# Tuning a minibinder against a bacterial DUF4136 protein

The binder covers a patch of strands, loops and neighbouring helix on a bacterial DUF4136 domain-containing protein. Exposed hydrophobic side chains lie across this surface, with acidic and other polar residues around them. The starting minibinder meets it with an N-terminal loop and the first and third of its three helices.

Target sequence: MRFSSPLLALLLLVCGCTYTFRGQTAGDIKSVSIPVFENETAEFGLAERVTDELVRSFQRDGTLRIASADQADAILLGRITRVEDLPYTARADQTVEEYRFALSCVVELLNNRTQETIWSQTFNGWAVYPYTGSLENRDLAVEEAVGKLQQDLLNRIVGSW

Starting binder: QYHYFSKKYFKRLARLLIKKGGYSEELFKAVQKVPDGDDDYYNPEAFKLFRKLRKAIRKAKKQ

Co-folded model of the target and the binder:
């Protein structure tokens, strides 16, 4: 009866290998570097603003570690292709009450070891802000829009958990 | 920090290009001009160099 036990133990070891962590996605990415996005829009300072807010959003989330390009598993290369502020709601006198801020970025995920593209995809984010003549409400809308974009970006990097 | 390409990173890209047989003295000299520890918020010349190095690496891999 001793020979049955060694064969069963060997089978368990093989099954154990197949049960190893399957949550590793996109080439086992645990860290990203986020260099300043390119800006194809006419809005000055947008690249720095979006990039800083994106980094903060990833840091608040905590799923992926933010690292320097020297050490990260992957590089997030972004290009801001469109920014829009469109009327969203109007008052009874037909003046604009709220605007919708919308942001589009093309993002490429780069394997940092090989410099090969893992994928490239367009991501969008948006938020509504009241029209008050102050930039403060729009700045909050930018932050919210980037947060929505970051959630979609994160899901694409790590897939389903 | 997370927004920039360091001189060290560019040196790694240049070494990868050399390994692939796509060495360019002009690109290597451009890497040498990148300031050490430069944390400028935006550096257009660094991003131009990055695109040139990536393009050269992709070309060398096709050969």
């Amino acid at each position: 009866m001793r020979f049955s036990s060694p064969l069963l133990a060997l089978l368990l070891l093989v099954c154990g290998c197949t049960y190893t962590f399957r949550g590793q996605t996109a080439g086992d990415i645990k860290s990203v570097s986020i260099p300043v996005f390119e800006n194809e829009t006419a809005e000055f300072g947008l690249a720095e603003r979006v990039t800083d807010e994106l980094v903060r959003s990833f840091q608040r989330d905590g799923t992926l570690r933010i690292a320097s390009a020297d050490q990260a598993d992957a590089i997030l290369l972004g290009r801001i292709t469109r920014v829009e502020d469109l009327p969203y709601t109007a008052r009874a006198d037909q003046t604009v009450e709220e605007y919708r801020f919308a942001l589009s970025c093309v993002v490429e995920l780069l394997n940092n070891r090989t410099q090969e593209t893992i994928w490239s995809q367009t991501f969008n984010g948006w938020a509504v802000y009241p029209y008050t003549g102050s930039l403060e409400n729009r700045d909050l809308a930018v932050e919210e829009a980037v947060g929505k974009l970051q959630q979609d970006l994160l899901n694409r990097i790590v897939g389903s958990w | 920090q997370y927004h920039y390409f360091s001189k060290k990173y560019f040196k790694r890209l240049a070494r990868l290009l050399i390994k692939k047989g796509g060495y360019s003295e002009e690109l290597f000299k451009a890497v040498q001009k990148v300031p050490d520890g430069d944390d400028d918020y935006y550096n257009p010349e660094a991003f131009k160099l990055f695109r040139k190095l990536r393009k050269a690496i992709r070309k060398a891999k096709k050969q």

All structures and outcomes here come from computation, and none from measurement. Each mutant is built on the best design so far and compared with it, and its mutations, always in the binder, are carried forward only where stated.

## 1. R12→V + L13→R + R54→V

This mutant is predicted to bind far more weakly than the start. R12 originally hydrogen-bonds to the target's N112 and the backbone of A69 and D70, L13 rests against target Q115, and R54 forms a salt bridge with target E108. Valine cannot replace those polar contacts, a plausible cause, though the mutant has no reliable pose to inspect.

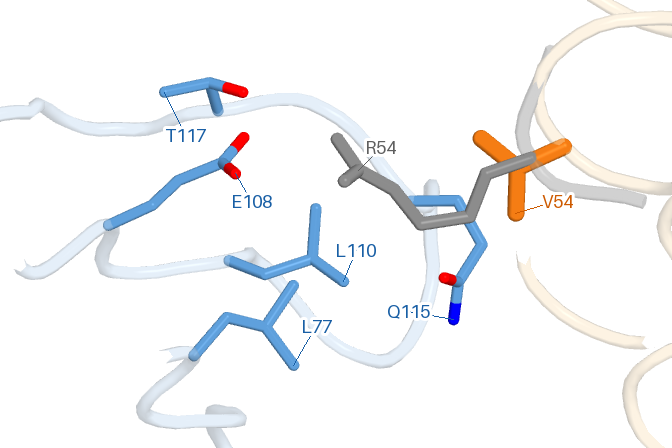
R54→V overlaid on the earlier pose near target E108 and L110, with the old side chain gray, the new one orange and target residues blue. Only one of the repeated predictions is pictured each time, with dashes for its possible hydrogen bonds; the text goes by what most predictions agree on, which may be fewer bonds.

## 2. Y4→L + F5→Y + R54→M

These mutations are predicted to weaken binding. Y4 only grazes target A69, while F5 leans on target P35. Methionine might preserve R54's contact with target L110 but lacks the charge to pair with E108. The new contacts are uncertain.

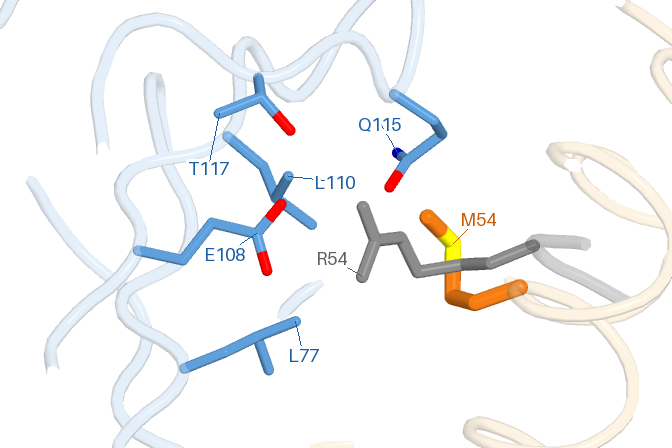
R54→M beside target E108, L110 and Q115.

## 3. Q1→F + S6→T + K8→T

The combination is expected to hurt badly. Q1 has no lasting contact, S6 brushes target D70, and K8 lies against that same aspartate. These modest contacts do not explain so large a loss.

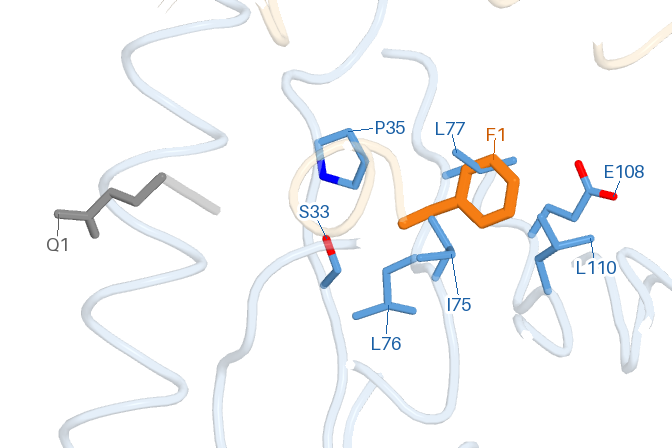
Q1→F overlaid on the earlier pose, with target P35, I75 and L77.

## 4. Y2→P + Y9→F

Predicted binding is much weaker. Proline removes the ring that lies on target I66 and A67, and phenylalanine lacks the hydroxyl available for Y9's hydrogen bonds to target N112 and Q115. Either loss could matter.

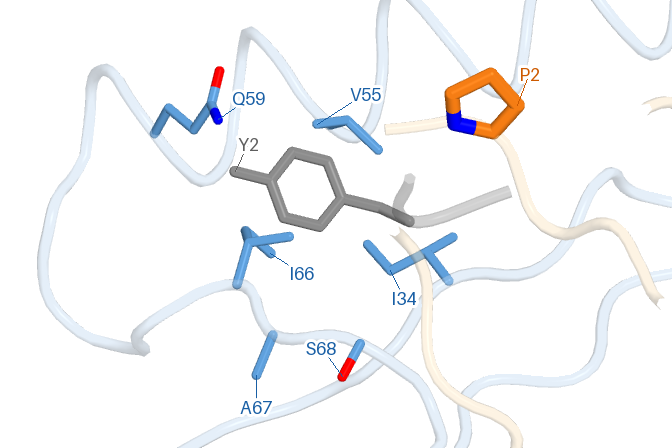
Y2→P overlaid on the earlier pose near target I66 and A67.

## 5. Y9→N + F47→Y + K61→R

This set is predicted to be very harmful. Asparagine is probably too short to copy Y9's packing against target A69 and D70. However, the gentler swaps may also disturb F47's fit on target P35 and V36, or K61's salt bridge to target E116.

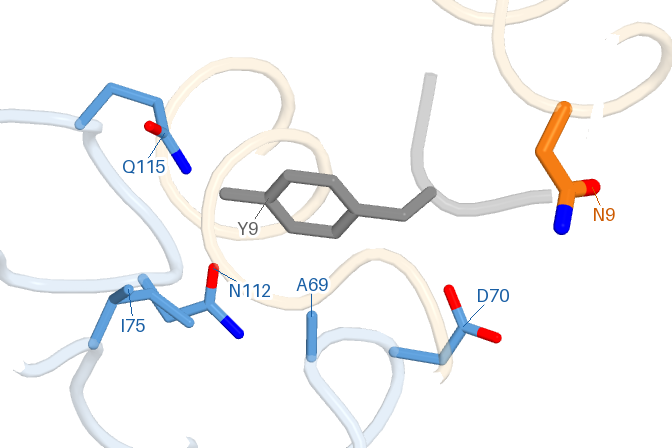
Y9→N overlaid on the earlier pose among target A69, D70, N112 and Q115.

## 6. H3→Y + Y9→A + K11→R

Binding is expected to weaken sharply. H3 pairs its backbone with target V36 and hydrogen-bonds to D52, an arrangement that tyrosine may upset. Alanine strips away Y9's ring and hydroxyl, whereas K11 has no stable contact to lose.

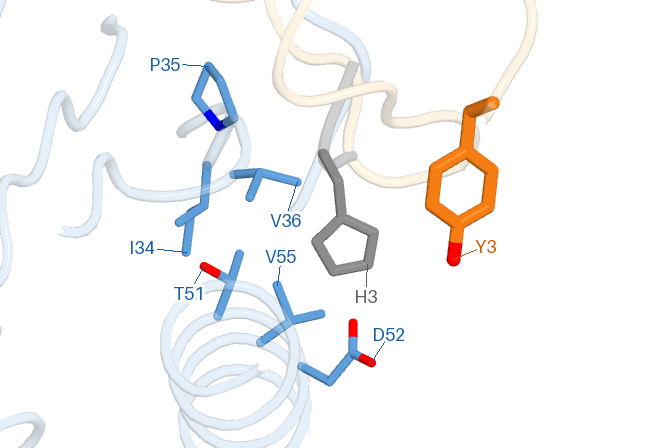
H3→Y overlaid on the earlier pose near target V36, T51 and D52.

## 7. L16→I + F47→N + R51→A

These changes are expected to hurt. L16 only skims the target, so likelier causes are the loss of F47's ring from target P35 and V36 and of R51's salt bridge to target E38.

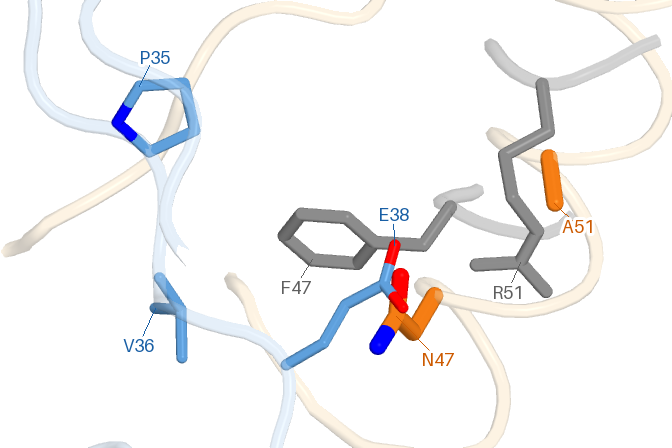
F47→N + R51→A overlaid on the earlier pose by target P35, V36 and E38.

## 8. L16→R + P44→H

This pair is predicted to strengthen binding, and both mutations are carried forward. Where leucine hardly reaches the target, R16 hydrogen-bonds to the backbone of target N112 and R113. A long hydrogen-bond donor plausibly suits that loop's carbonyls. H44 lightly touches target E38, where proline has no steady contact, and its share of the gain is unknown.

Elsewhere, binder R54 and R58 settle against target Q115, and R58 pairs with target E116. Binder Y9's hydrogen bond and L13's packing with Q115 are lost, as is R12's bond to target N112.

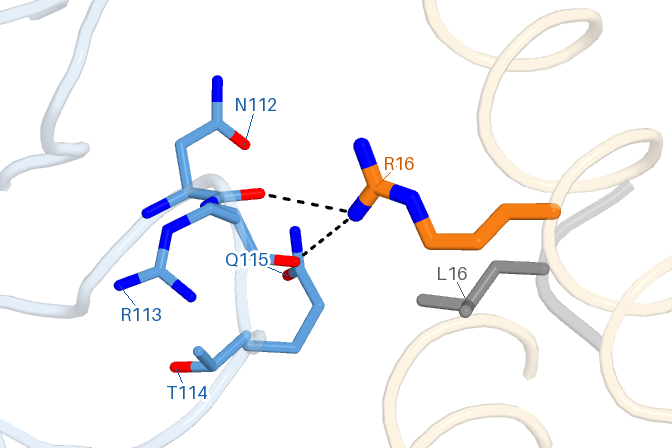
L16→R beside target N112, R113, T114 and Q115.

## 9. Y2→V + R51→G

The mutant is predicted to bind far more weakly than the best design so far. Valine probably covers less of target I66, A67 and S68 than Y2 does. Glycine removes the salt bridge to target E38 and may loosen the binder's third helix.

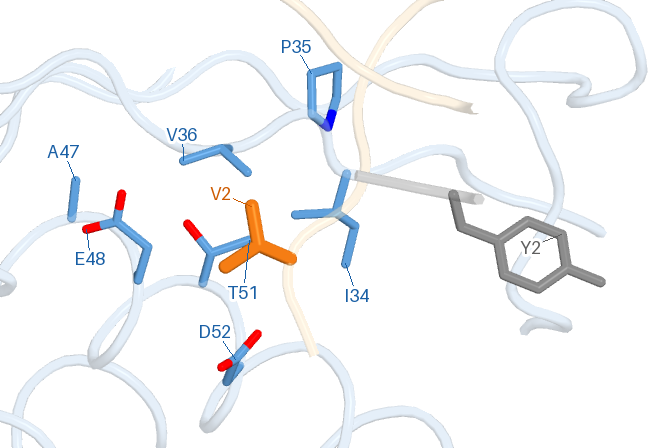
Y2→V overlaid on the earlier pose, with target V36, E48 and D52.

## 10. Y4→I + F47→D

A large loss of binding is predicted. Before mutation, Y4 sits against target V36 and F47 against target E38. Aspartate would put a negative charge beside that glutamate, so repulsion is plausible, though no dependable pose confirms it.

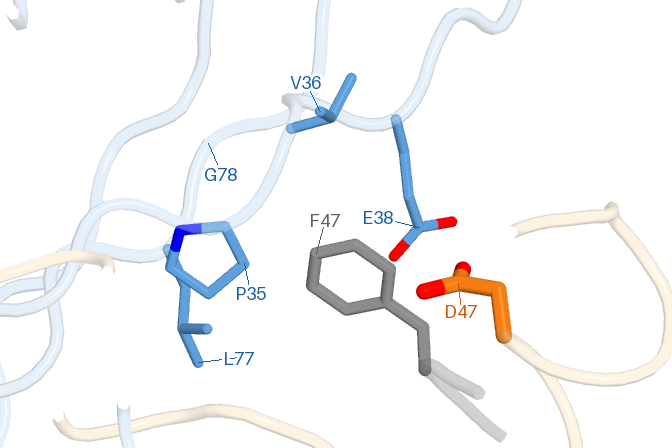
F47→D overlaid on the earlier pose near target E38 and L77.

## 11. H3→Y + Y9→S + F47→V

Together these are expected to hurt greatly. Serine is unlikely to span Y9's footprint on target A69, D70, I75 and N112. H3's contact with target V36 and F47's with E38 may change too, so the blame cannot be divided.

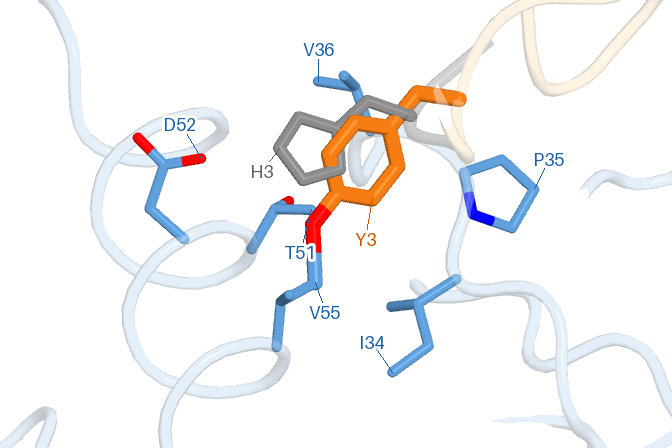
H3→Y beside target V36, T51 and D52.

## 12. Y2→F + K8→Y + F47→I

This trio is predicted to weaken binding severely. Tyrosine cannot keep K8's salt bridge to target D70, position 2 loses its hydroxyl near target S68, and a branched side chain replaces the ring against target E38. Any of these could contribute.

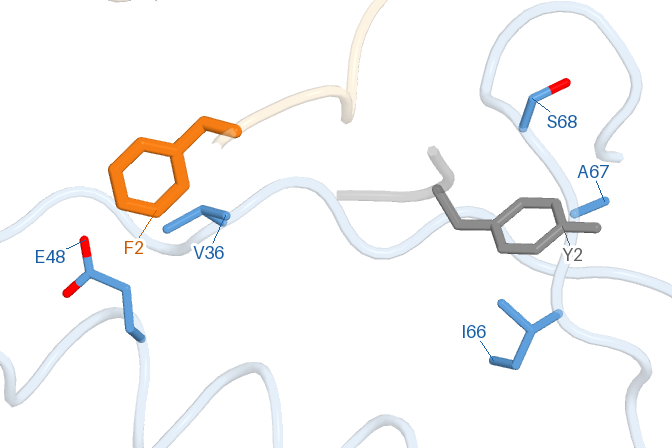
Y2→F overlaid on the earlier pose near target I66, A67 and S68.

## 13. H3→R + R12→Y + F47→K

Much weaker binding is expected. The mutations affect H3 on target V36 and T51, R12's hydrogen bond to the backbone of target D70, and F47 on target E38. Disturbing the binder's loop and both contacting helices together may be too much.

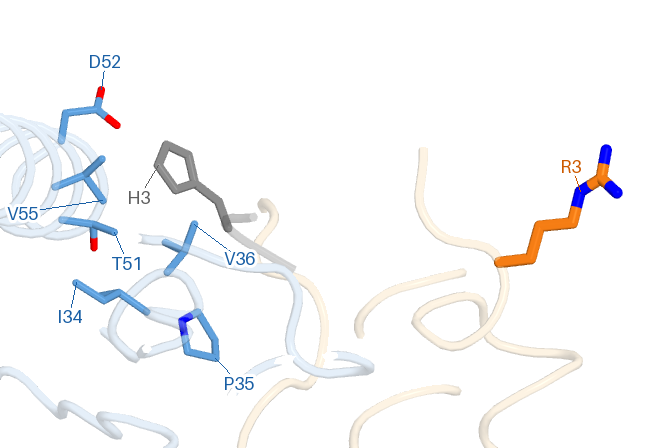
H3→R overlaid on the earlier pose near target V36 and D52.

## 14. R16→L + H44→P + F47→L

These mutations are predicted to be very harmful. They undo mutant 8, giving up R16's bonds to the backbone of target N112 and R113, and shrink the side chain against target E38. The result fits a useful role for R16 without isolating it.

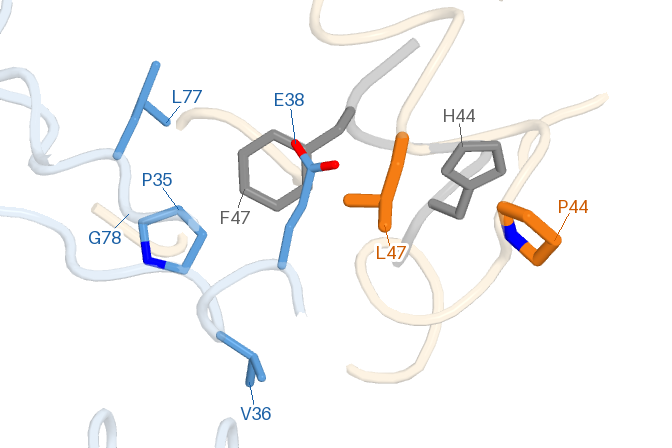
F47→L + H44→P overlaid on the earlier pose by target V36 and E38.

## 15. H3→R + R16→M + R58→K

Predicted binding falls steeply. Methionine cannot donate R16's hydrogen bonds, and lysine may not reproduce R58's fit against target Q115 and E116. With the binder's placement unresolved, the part played by R3 is unclear.

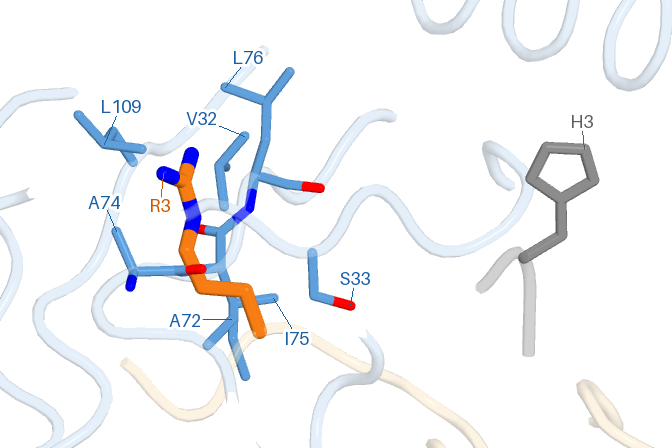
H3→R overlaid on the earlier pose, with target S33, A74 and I75.

## 16. H3→R + Y41→A + F50→Y

This mutant is predicted to bind more tightly and becomes the best design so far. R3 trades histidine's contacts with target V36 and T51 for a salt bridge to D52. Y50 stays on target L77 and L110, leaves I75 and adds a hydrogen bond to Q115, which binder Y9 also regains. Position 41 has no steady contact before or after.

Tyrosine seems suited to this border between hydrophobic and polar surface, but the credit cannot be assigned. H3→R also appears in mutants 13 and 15, so its companions evidently matter.

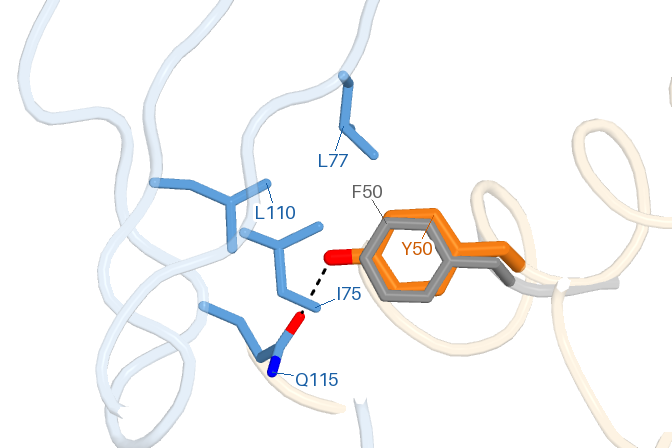
F50→Y among target I75, L77, L110 and Q115.

## 17. Y9→V + L13→Y

The pair is expected to hurt considerably. Valine gives up Y9's hydrogen bonds to target N112 and Q115 and probably much of its packing. L13 only brushes Q115, and a bulkier tyrosine might crowd that spot.

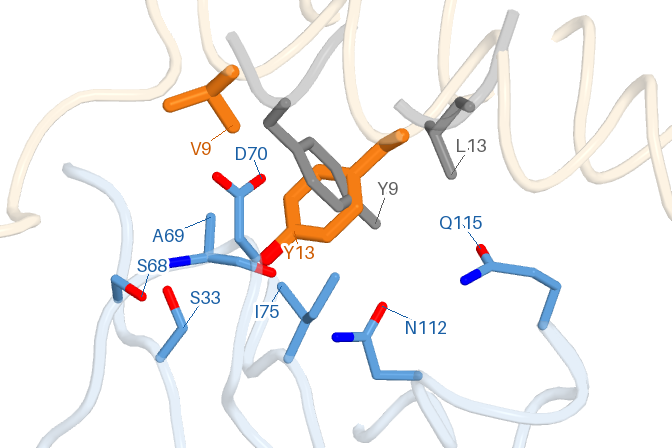
Y9→V + L13→Y near target D70, N112 and Q115.

## 18. Q1→S + Q32→E + F47→V

These mutations are predicted to be helpful, and all are kept. V47 retains the contact with target E38 but not L77. Position 1 shifts from grazing target D52 to grazing S68, and position 32 still has no lasting contact.

The gain may lie elsewhere: binder S6 now hydrogen-bonds to target D70, R12 replaces K8 as that aspartate's salt-bridge partner, and L13 returns to target Q115. Against this, binder Y4 leaves target V36 and Y9 leaves target I75. The contacts do not reveal which mutation is responsible.

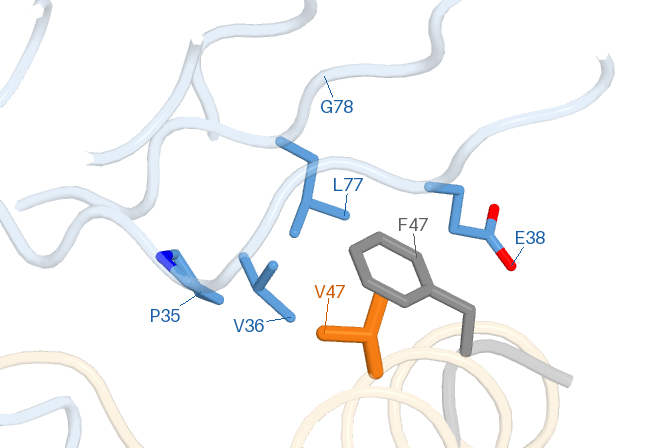
F47→V beside target E38 and L77.

## The best design

Mutant 18 is the best overall and is predicted to bind far more tightly than the start, with a confidently modelled interface. It carries Q1→S + H3→R + L16→R + Q32→E + Y41→A + P44→H + F47→V + F50→Y.

Final binder: SYRYFSKKYFKRLARRLIKKGGYSEELFKAVEKVPDGDDDAYNHEAVKLYRKLRKAIRKAKKQ

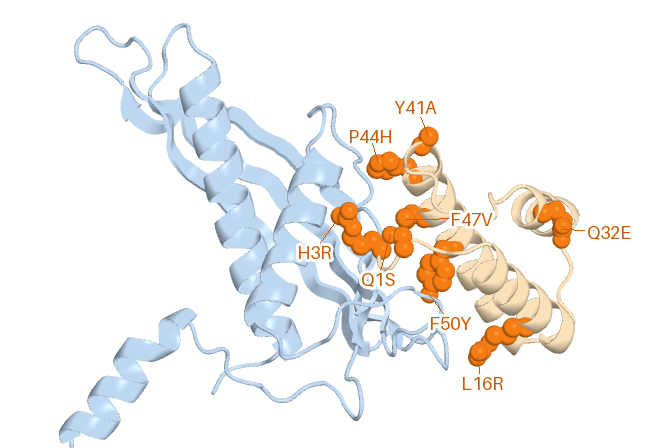
The final complex, with the target pale blue, the binder pale orange and side chains that differ from the start as orange spheres.

## What this target wants

The predictions favor tyrosines where hydrophobic surface meets polar groups. Binder Y9 lies on target A69 and D70 while bonding to N112 and Q115. Binder Y50 covers target I75, L77 and L110 and also bonds to Q115, and binder Y2 covers target I66 and A67.

They also favor positive side chains facing the target's acids, pairing binder R3 with D52, R12 with D70, R51 with E38 and E108, and K61 with E116. Long donors at binder R16 and R54 reach the backbone of the target loop from R113 to Q115. Smaller polar residues fill in, with binder S6 bonding to target D70 and H44 to target E48. Position 47 need not be aromatic, since valine serves in the final design.

The predictions argue against replacing Y2 or Y9, removing the arginines at 12, 16, 51 or 54, or placing an acid at 47 beside target E38. Each warning comes from mutations made in combination, so it is an inference about that position.